# Antibody Fv design against acyl carrier protein

The target is acyl carrier protein (ACP) from Mycoplasmatota: MENVKAKIIENFTRLARKKVVETDVVKDLKIDSLDLAEIIVLAEEEFNISISDQELMQIVTVQDVVDLVLSKV

The starting antibody Fv is: VH: EVKLVESGGGLVQPGGSLRLACATSGFNFNKYSMSWVRQPPGKALEWLGFISDKKSGETTEYSASVKGRFTISRDNSQSSLYLQMNTLRAEDSATYYCARISREPLTIMRYWGQGTLVTVSA VL: DIVMTQSPSSLAVSAGEKVTMNCKSSQSLYNSNYKRNSLAWYQQKPGQSPKLLIYWASTQFSGVPDRFTGSGSGTDFALTISSVQAEDLAVYYCKQSYNLHTFGGGTKLEIK

Structure prediction before any mutation:
């Protein structure tokens, strides 16, 4: 649980090049669609899960990514 | 968690055929492209080919070294990957690995099986 | 076909030393759609399956020690280990994924 959140925030922080918290809106982090795709594929590989395009479309905040990953582990 | 287990290796004579299997578990097999990679004893890794995920049509691509002799297939209902090897030669002696290919854009091979040994010898 | 050439084929160093190994491709691996070089580095310890270290030429995969860094672009790439440790005994492979997949010939690292 805490490992999942920490790793996801770490990846968002690396790509956004600024401090990221779970309540941040992904769109406001100024990361492009390739950066988000990288984060999602890393989560799939790290946590052994599969995330659908439909699930991706419902992401608004960093916490939404964390919750989505947690729902699948 | 993610498990890939190759089987079907063994001793075979030149010109013979062998079918390898890779049983997978712990992930949604249908969503992933899968690859075969071999390694002759003491030699480098050699990519052999892949088969794309179900949605992408399960299309195959092969390295020049095995095209026409090897066929990759998958059974999505059994979460299994196969390598049919025909017209085997001594240079095909190797450990054969299966690997999962991550989705675009990364296309990395994080998960590998333990390998199965194929020996082609008279 | 893309040819991947690694050098040196082998080397031996003392623990704590810095090593750099090279990987050269016969054509550019820069993918303009992704704006990334489709080059990865794998570590294979004796008796084990390969393990991913670096993707996109220079991005460390999760859990990989900071001493492993990837560099380069286009056709010339390098893997650097800043302070080699005993557990780094392995063969290191580069792999292109620009067009299908191709491994390099490997660089065997031994610890004196």
């Amino acid at each position: 649980m805490e490992n999942v959140k920490a790793k996801i925030i770490e990846n968002f922080t690396r790509l956004a090049r600024k401090k990221v918290v779970e309540t941040d809106v992904v769109k406001d982090l100024k990361i492009d669609s390739l950066d988000l795709a990288e984060i999602i594929v890393l989560a799939e590989e790290e946590f052994n899960i599969s995330i659908s395009d439909q699930e991706l479309m419902q992401i608004v905040t960093v916490q939404d990514v964390v919750d989505l990953v947690l729902s699948k582990v | 968690e993610v498990k890939l287990v190759e089987s079907g290796g063994g001793l075979v004579q030149p010109g013979g055929s062998l079918r390898l299997a890779c049983a997978t578990s712990g992930f949604n097999f249908n969503k992933y492209s899968m690859s075969w990679v071999r390694q002759p004893p003491g030699k480098a890794l050699e990519w052999l080919g892949f088969i794309s995920d179900k949605k992408s049509g399960e299309t195959t691509e092969y390295s020049a070294s095995v095209k026409g002799r090897f066929t990759i297939s998958r059974d999505n209902s059994q979460s299994s990957l196969y390598l049919q090897m025909n017209t085997l030669r001594a240079e095909d002696s190797a450990t054969y690995y299966c690997a999962r290919i991550s989705r675009e854009p990364l296309t990395i091979m994080r998960y590998w099986g333990q390998g199965t040994l194929v020996t082609v010898s008279a | 076909d893309i040819v991947m050439t690694q050098s040196p084929s082998s080397l031996a160093v003392s623990a704590g030393e810095k090593v750099t190994m090279n990987c050269k491709s016969s054509q550019s691996l820069y993918n303009s759609n992704y704006k990334r070089n489709s080059l990865a580095w794998y570590q294979q310890k004796p008796g084990q399956s390969p393990k991913l270290l670096i993707y996109w030429a220079s991005t460390q995969f999760s859990g990989v020690p900071d001493r492993f860094t990837g560099s380069g672009s286009g056709t010339d790439f390098a893997l650097t280990i800043s302070s080699v440790q005993a557990e780094d005994l392995a063969v290191y492979y580069c792999k292109q994924s620009y067009n299908l997949h191709t491994f390099g010939g490997g660089t065997k690292l031994e610890i004196k």

All structures and binding outcomes described here are computed predictions, and none has been measured.

## Step 1: H:N30S

H:N30S shortens an asparagine in CDR-H1 that has no stable contact with ACP. (H: and L: mark the antibody's heavy and light chains, unprefixed residues belong to the target, and each chain is numbered sequentially.)

The replacement is predicted to be tolerated. Serine makes no stable contact either, so exchanging these small polar residues probably matters little to the interface. With nothing gained, the starting design remains the parent sequence, the best design so far and the one on which the next step builds.

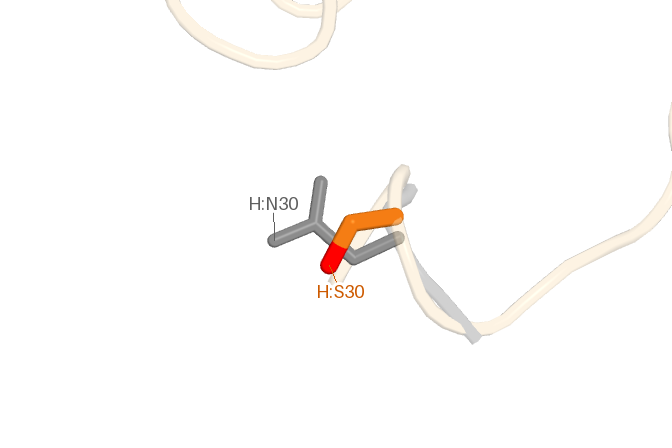
H:N30S is shown with the old side chain in gray and the new one in orange; target residues, blue in these close-ups, are too distant to appear here. Here and below, any dashes link polar atoms that lie close in one sampled model; only those that persist from model to model count as bonds in the text.

## Step 2: H:S102N

In CDR-H3, H:S102 packs against E45 on an ACP helix. H:S102N exchanges its hydroxyl for a larger amide group.

The prediction is that this is damaging, and the parent sequence is kept. The variant yields no reliable model of the complex, so its contacts cannot be described. One possibility is that the amide fits poorly beside E45 or cannot find hydrogen-bond partners there.

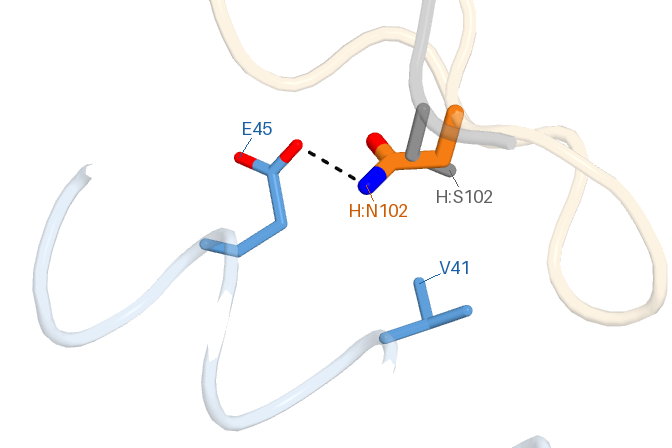
The H:S102N replacement is shown beside target V41 and E45.

## Step 3: H:S102V

H:S102V gives the same serine, resting against E45, a branched nonpolar side chain instead.

Valine is predicted to be tolerated, with no advantage that would displace the parent sequence. It still packs against E45, and H:R103 gains contact with V41. Meanwhile, H:R110 stops packing against E45 and H:Y111 loses its hydrogen bond to that residue's backbone. Together, steps 2 and 3 suggest that the position needs a compact side chain more than it needs a hydroxyl.

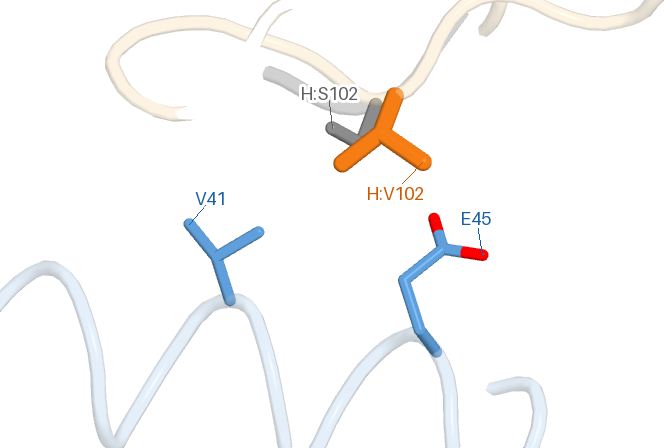
H:S102V is shown with target V41 and E45.

## Step 4: H:P105N + H:L106W + L:R36S

These replacements all fall on contact residues. In CDR-H3, H:P105 lies against target L34 and A37, and H:L106 against E38, V41 and L42. In CDR-L1, L:R36 forms a salt bridge with D35.

The combination is predicted to be damaging and is dropped. No dependable binding geometry emerges. Asparagine brings polarity to a nonpolar patch and removes proline's constraint on the loop, tryptophan may be too bulky for leucine's place, and serine cannot form a salt bridge. Any of these could be responsible, since none is tested separately.

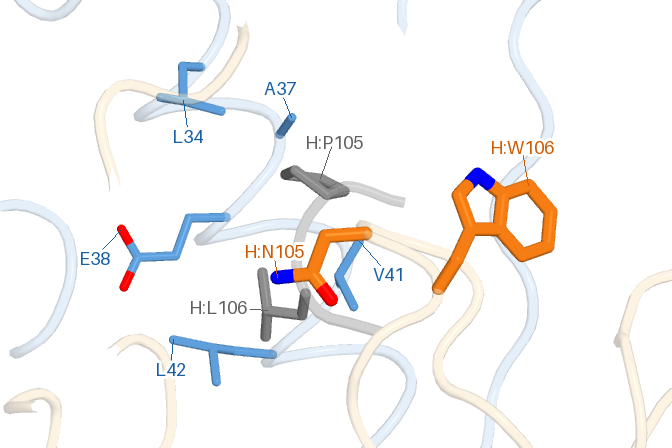
H:P105N and H:L106W are overlaid on the parent's pose, with target L34, A37, E38, V41 and L42.

## Step 5: H:Y32R

H:Y32, in CDR-H1, only grazes E44 and E45 on the helix and I49 and S50 in the following loop. H:Y32R puts a long, positively charged side chain in its place.

This replacement is predicted to be advantageous, and the variant becomes the parent sequence. The arginine forms a salt bridge with E45, packs against E44, and hydrogen-bonds to the backbone of E44 and I49. Nearby, H:K31 comes to rest on S50 and H:R100 gains a hydrogen bond to N48.

The likely reason is that arginine suits the acidic end of a helix. Its guanidinium group can pair with a carboxylate while donating hydrogen bonds to exposed backbone carbonyls, a combination that tyrosine cannot offer.

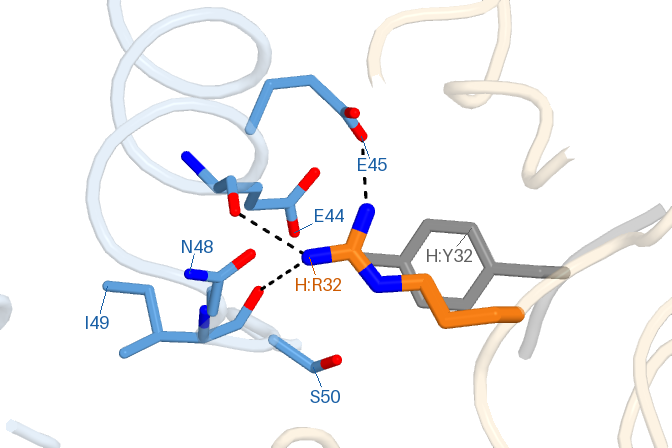
H:Y32R is shown among target E44, E45, N48, I49 and S50.

## Step 6: L:L29V

L:L29V trims a CDR-L1 leucine that makes no lasting contact with the target.

The predicted effect is neutral: valine is tolerated, and the parent sequence stays as it is. The new residue also lies clear of ACP, and the loop can apparently accommodate a smaller hydrophobic side chain.

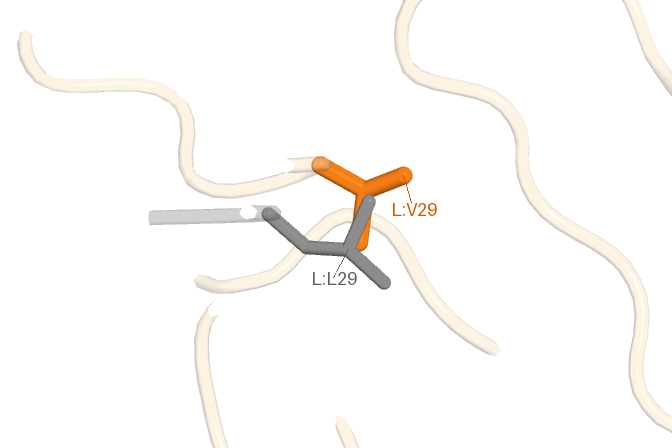
L:L29V is shown with no target residue near enough to draw.

## Step 7: H:N30S + H:S52R + H:E104P

The replacement from step 1 is now joined by one in CDR-H2 and one in CDR-H3. Neither H:N30 nor H:S52 has a stable target contact, and H:E104 just brushes V41.

Together they are predicted to be advantageous, and all three enter the parent sequence. H:S30 and H:R52 remain out of contact and H:P104 only brushes V41, so direct contacts do not explain the gain. Adding an arginine and removing a glutamate makes the antibody more positive, which may suit this acidic target, and proline may stiffen CDR-H3. H:N30S was neutral alone on an earlier parent, but the credit cannot be assigned to any one replacement.

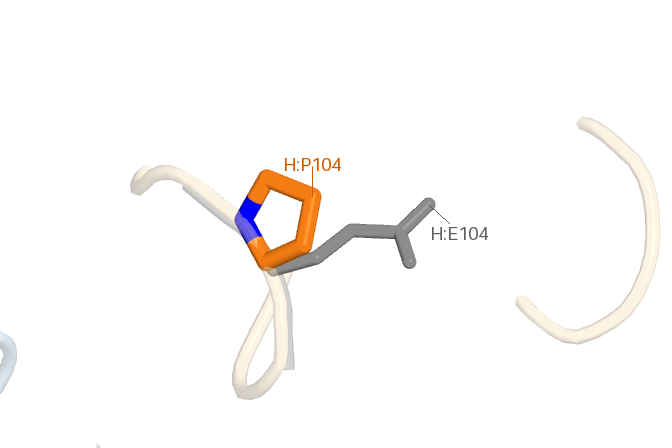
The H:E104P site is shown, with no target residue close enough to be included.

## Step 8: H:R32Y + H:R103K + L:F61K

H:R32Y restores tyrosine in place of the arginine that engages E44, E45 and I49. H:R103K alters a CDR-H3 arginine that forms salt bridges with E44 and D53 and a hydrogen bond to the I51 backbone. L:F61K replaces a CDR-L2 phenylalanine lying against target L42.

This set is predicted to be severely damaging and is not retained. The antibody shifts on the target, and H:Y32 makes only glancing contact. H:K103 keeps the E44 salt bridge and packs against V41, but lacks the links to D53 and I51, while L:K61 has no stable partner. The contacts of H:K31 with S50, H:L106 with E38 and H:Y111 with N48 also disappear. Losses in both polar and hydrophobic regions probably contribute, in unknown proportions.

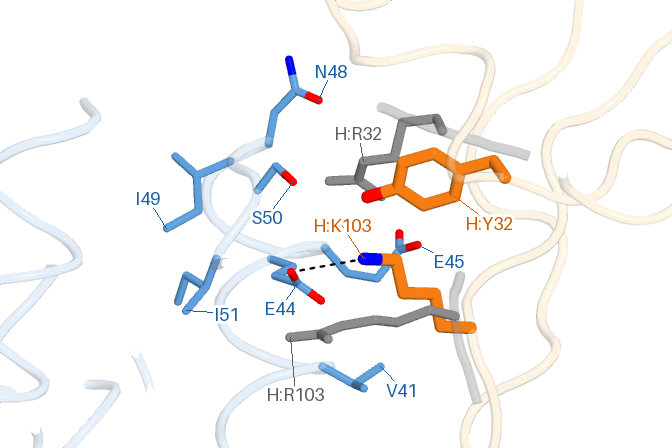
H:R32Y and H:R103K are shown with target V41, E44, E45, N48, I49, S50 and I51.

## Step 9: L:Q60R

L:Q60R introduces a positive charge in CDR-L2, where the glutamine has no steady contact with ACP.

Arginine is predicted to be tolerated here, leaving the parent sequence unchanged. It finds no target partner. Extra positive charge, it seems, is not automatically useful against an acidic protein; its placement matters.

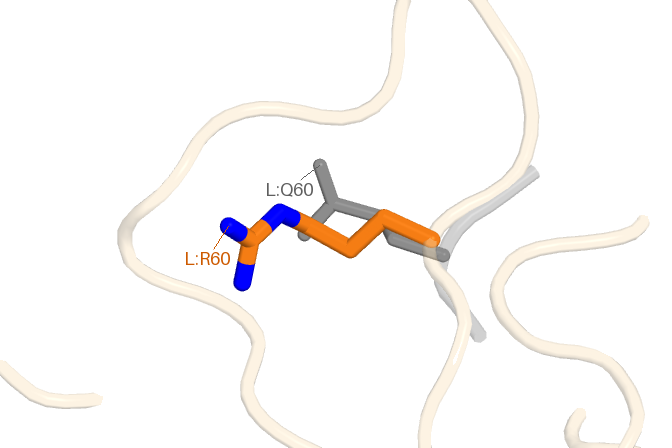
L:Q60R is shown without target residues, as none lies close by.

## Step 10: H:M109S

H:M109 lies toward the base of CDR-H3 and has no stable target contact. H:M109S makes it small and polar.

The change is predicted to be advantageous and is carried into the parent sequence. Serine does not engage ACP either, and H:R32 actually loses its packing against E44 while keeping its polar interactions. The contacts therefore leave the gain unexplained, although a smaller residue might let CDR-H3 settle differently.

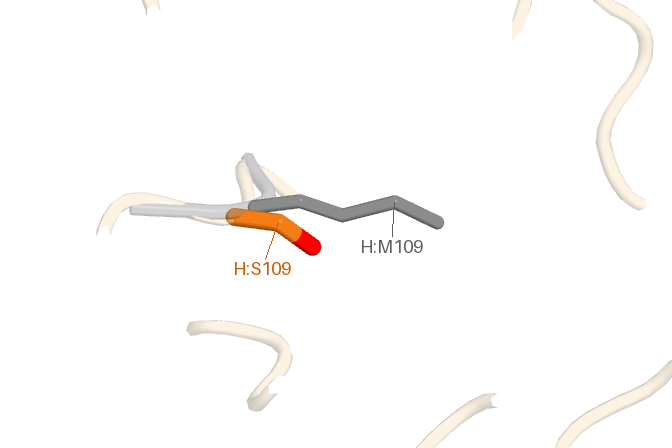
H:M109S is shown with no target residue within drawing range.

## Step 11: H:R100S

H:R100, at the other end of CDR-H3, forms a salt bridge with E45 and a hydrogen bond to N48. H:R100S removes both its charge and its reach.

A strongly damaging effect is predicted, so the arginine stays. Serine makes no stable target contact. H:Y111 exchanges its packing on N48 for a hydrogen bond to the E45 backbone, and both H:P105 and L:Y34 lose contact with target L34. These more distant losses suggest that the arginine helps seat the whole interface.

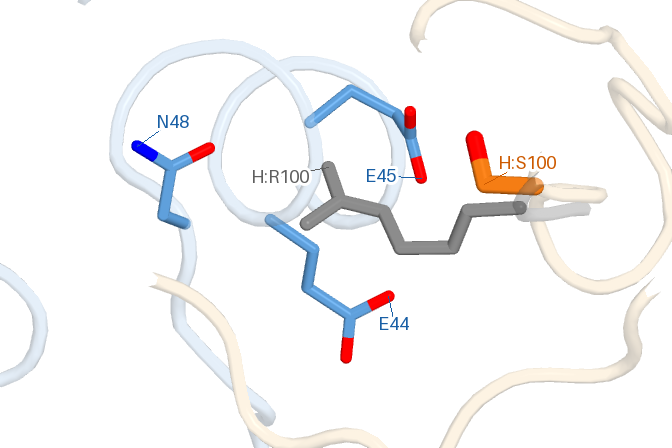
H:R100S is shown near target E44, E45 and N48.

## Step 12: L:Y34F

In CDR-L1, L:Y34 packs against the target leucine L34. L:Y34F removes only its hydroxyl group.

The replacement is predicted to be damaging, and tyrosine is retained. Phenylalanine still packs against the leucine. Elsewhere, H:G26 gains a backbone hydrogen bond to N48, and H:Y111 moves from packing on N48 to bonding with the E45 backbone. These contacts give no clear explanation, though the hydroxyl may help with solvation or loop organization.

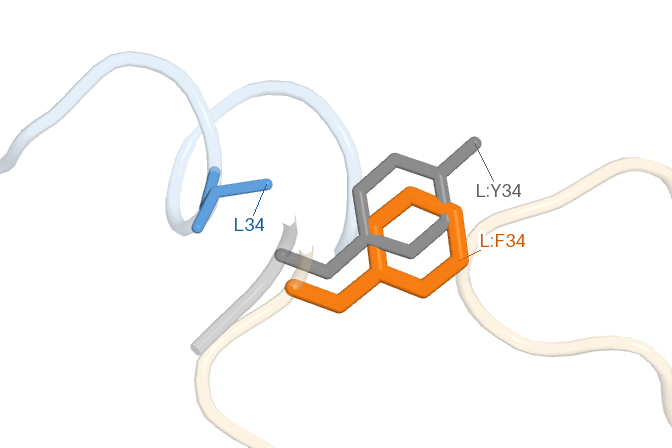
L:Y34F is shown against target L34.

## Step 13: H:R32Y

H:R32Y is now made alone, replacing the arginine that pairs with E45 and hydrogen-bonds to the backbone of E44 and I49.

By itself, the reversion is predicted to be highly damaging, and the parent sequence stands. Tyrosine again merely skims the surface. H:K31 loses S50, H:R103 loses its salt bridge with D53, and H:Y111 leaves N48. New hydrogen bonds from H:G26 to N48, H:R110 to the E46 backbone and H:Y111 to the E45 backbone evidently do not compensate. In agreement with step 5, the arginine appears to anchor this region and support its neighbors' contacts.

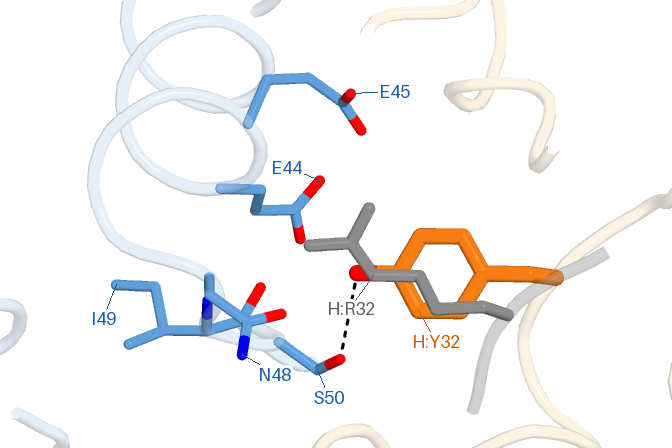
H:R32Y is shown with target E44, E45, N48, I49 and S50.

## Step 14: H:G26P

H:G26, in CDR-H1, only lightly touches N48 in the parent sequence. H:G26P exchanges flexible glycine for rigid proline.

Proline is predicted to be tolerated, but offers no improvement and is not adopted. It has no stable target contact. H:R110 loses its hydrogen bond to the E45 backbone, while H:Y111 gains one and stops packing on N48. The backbone bond between H:G26 and N48, seen in the starting design and some variants, thus seems dispensable.

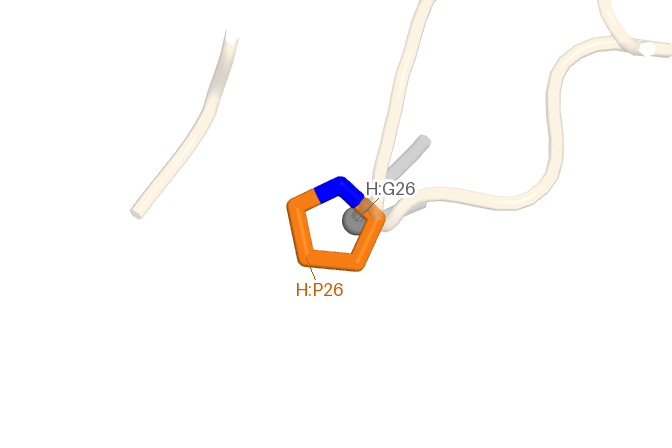
H:G26P is shown with no target residue near enough to appear.

## Step 15: H:R32Y + H:R103K + H:T107K

H:R32 again gives up its place beside E44, E45 and I49, and H:R103 its place beside E44, I51 and D53. H:T107K adds a lysine at a CDR-H3 position with no stable target contact.

The trio is predicted to be severely damaging and is set aside. H:Y32 makes little contact, and H:K107 finds no partner. H:K103 pairs with E44 and hydrogen-bonds to S50 but, as in step 8, misses D53 and I51. The hydrogen bonds gained in step 13 reappear, while H:K31 loses S50 and both H:R100 and H:Y111 lose N48. Because H:R32Y alone is so costly, it could account for the result, and the separate effect of either lysine remains unknown.

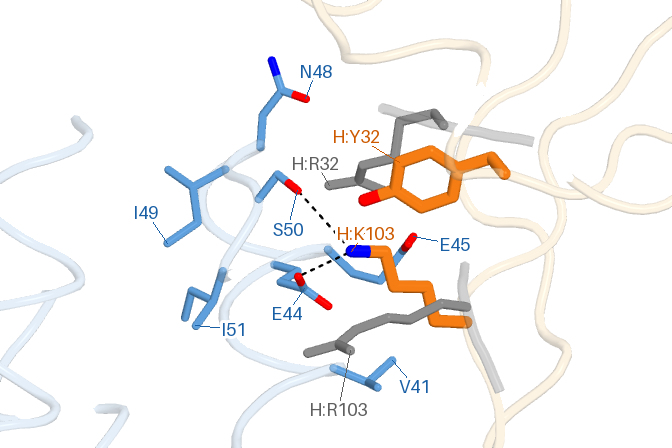
H:R32Y and H:R103K are shown alongside target V41, E44, E45, N48, I49, S50 and I51.

## Step 16: L:S62K

L:S62, in CDR-L2, hydrogen-bonds to K7 on an ACP helix. L:S62K makes this residue long and positively charged.

The prediction is a strongly damaging effect, so serine is kept. The lysine forms a salt bridge with D35 in place of the bond to K7, and H:Y111 loses its packing on N48. Repulsion from K7, or simple crowding, may force a less favorable arrangement. A new salt bridge does not guarantee a better interface.

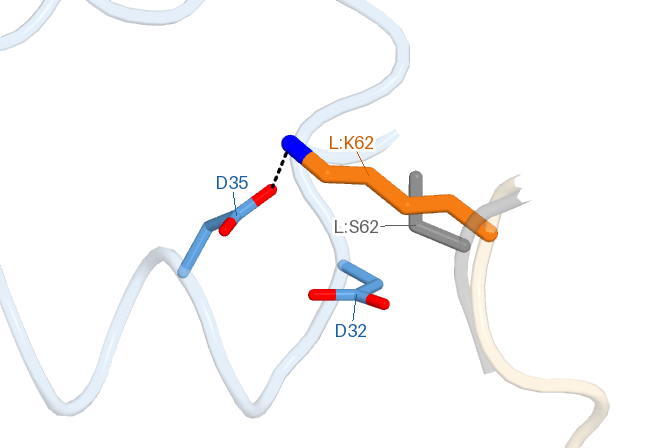
L:S62K is shown near target D32 and D35, with the previous antibody overlaid on the new pose.

## The resulting design

The best design is the parent sequence established in step 10: VH: EVKLVESGGGLVQPGGSLRLACATSGFNFSKRSMSWVRQPPGKALEWLGFIRDKKSGETTEYSASVKGRFTISRDNSQSSLYLQMNTLRAEDSATYYCARISRPPLTISRYWGQGTLVTVSA VL: DIVMTQSPSSLAVSAGEKVTMNCKSSQSLYNSNYKRNSLAWYQQKPGQSPKLLIYWASTQFSGVPDRFTGSGSGTDFALTISSVQAEDLAVYYCKQSYNLHTFGGGTKLEIK

It carries H:N30S + H:Y32R + H:S52R + H:E104P + H:M109S, with the light chain unchanged. It is predicted to be far better than the starting design, and its interface is modelled with confidence.

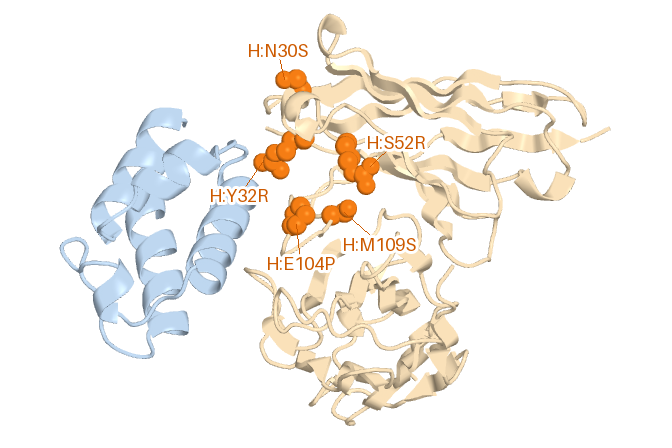
The final complex is shown with ACP in pale blue, the antibody in pale orange and the side chains that differ from the start as orange spheres.

## What this target wants from a binder

The predictions favor arginines around the acidic helix end at E44 to E46 and the stretch running from N48 to D53. H:R32 and H:R100 have the strongest support: both pair with E45 and add hydrogen bonds, and replacing either alone is very costly. H:R103 links E44, I51 and D53, and H:R110 engages E45 and E46, although neither is tested in isolation. Between these residues, H:102 appears to need a compact side chain such as serine or valine.

Along the helix from L34 to L42, the modelled interface relies on nonpolar and aromatic side chains. H:P105 covers target L34 and A37, H:L106 covers E38, V41 and L42, and L:Y55, L:W56 and L:F61 flank E38 and L42. Tyrosine is preferred to phenylalanine at L:34, and serine to lysine at L:62, opposite K7. Away from the main contacts, the predictions favor H:S109 and the combination of H:S30, H:R52 and H:P104, for reasons that remain uncertain.

They disfavor removing the arginines at H:32 and H:100, placing asparagine at H:102, and putting a lysine opposite K7. Remodelling H:P105, H:L106 and L:R36 together is also unfavorable. Positive charge is most clearly expected to help where it reaches both a target carboxylate and nearby hydrogen-bond acceptors.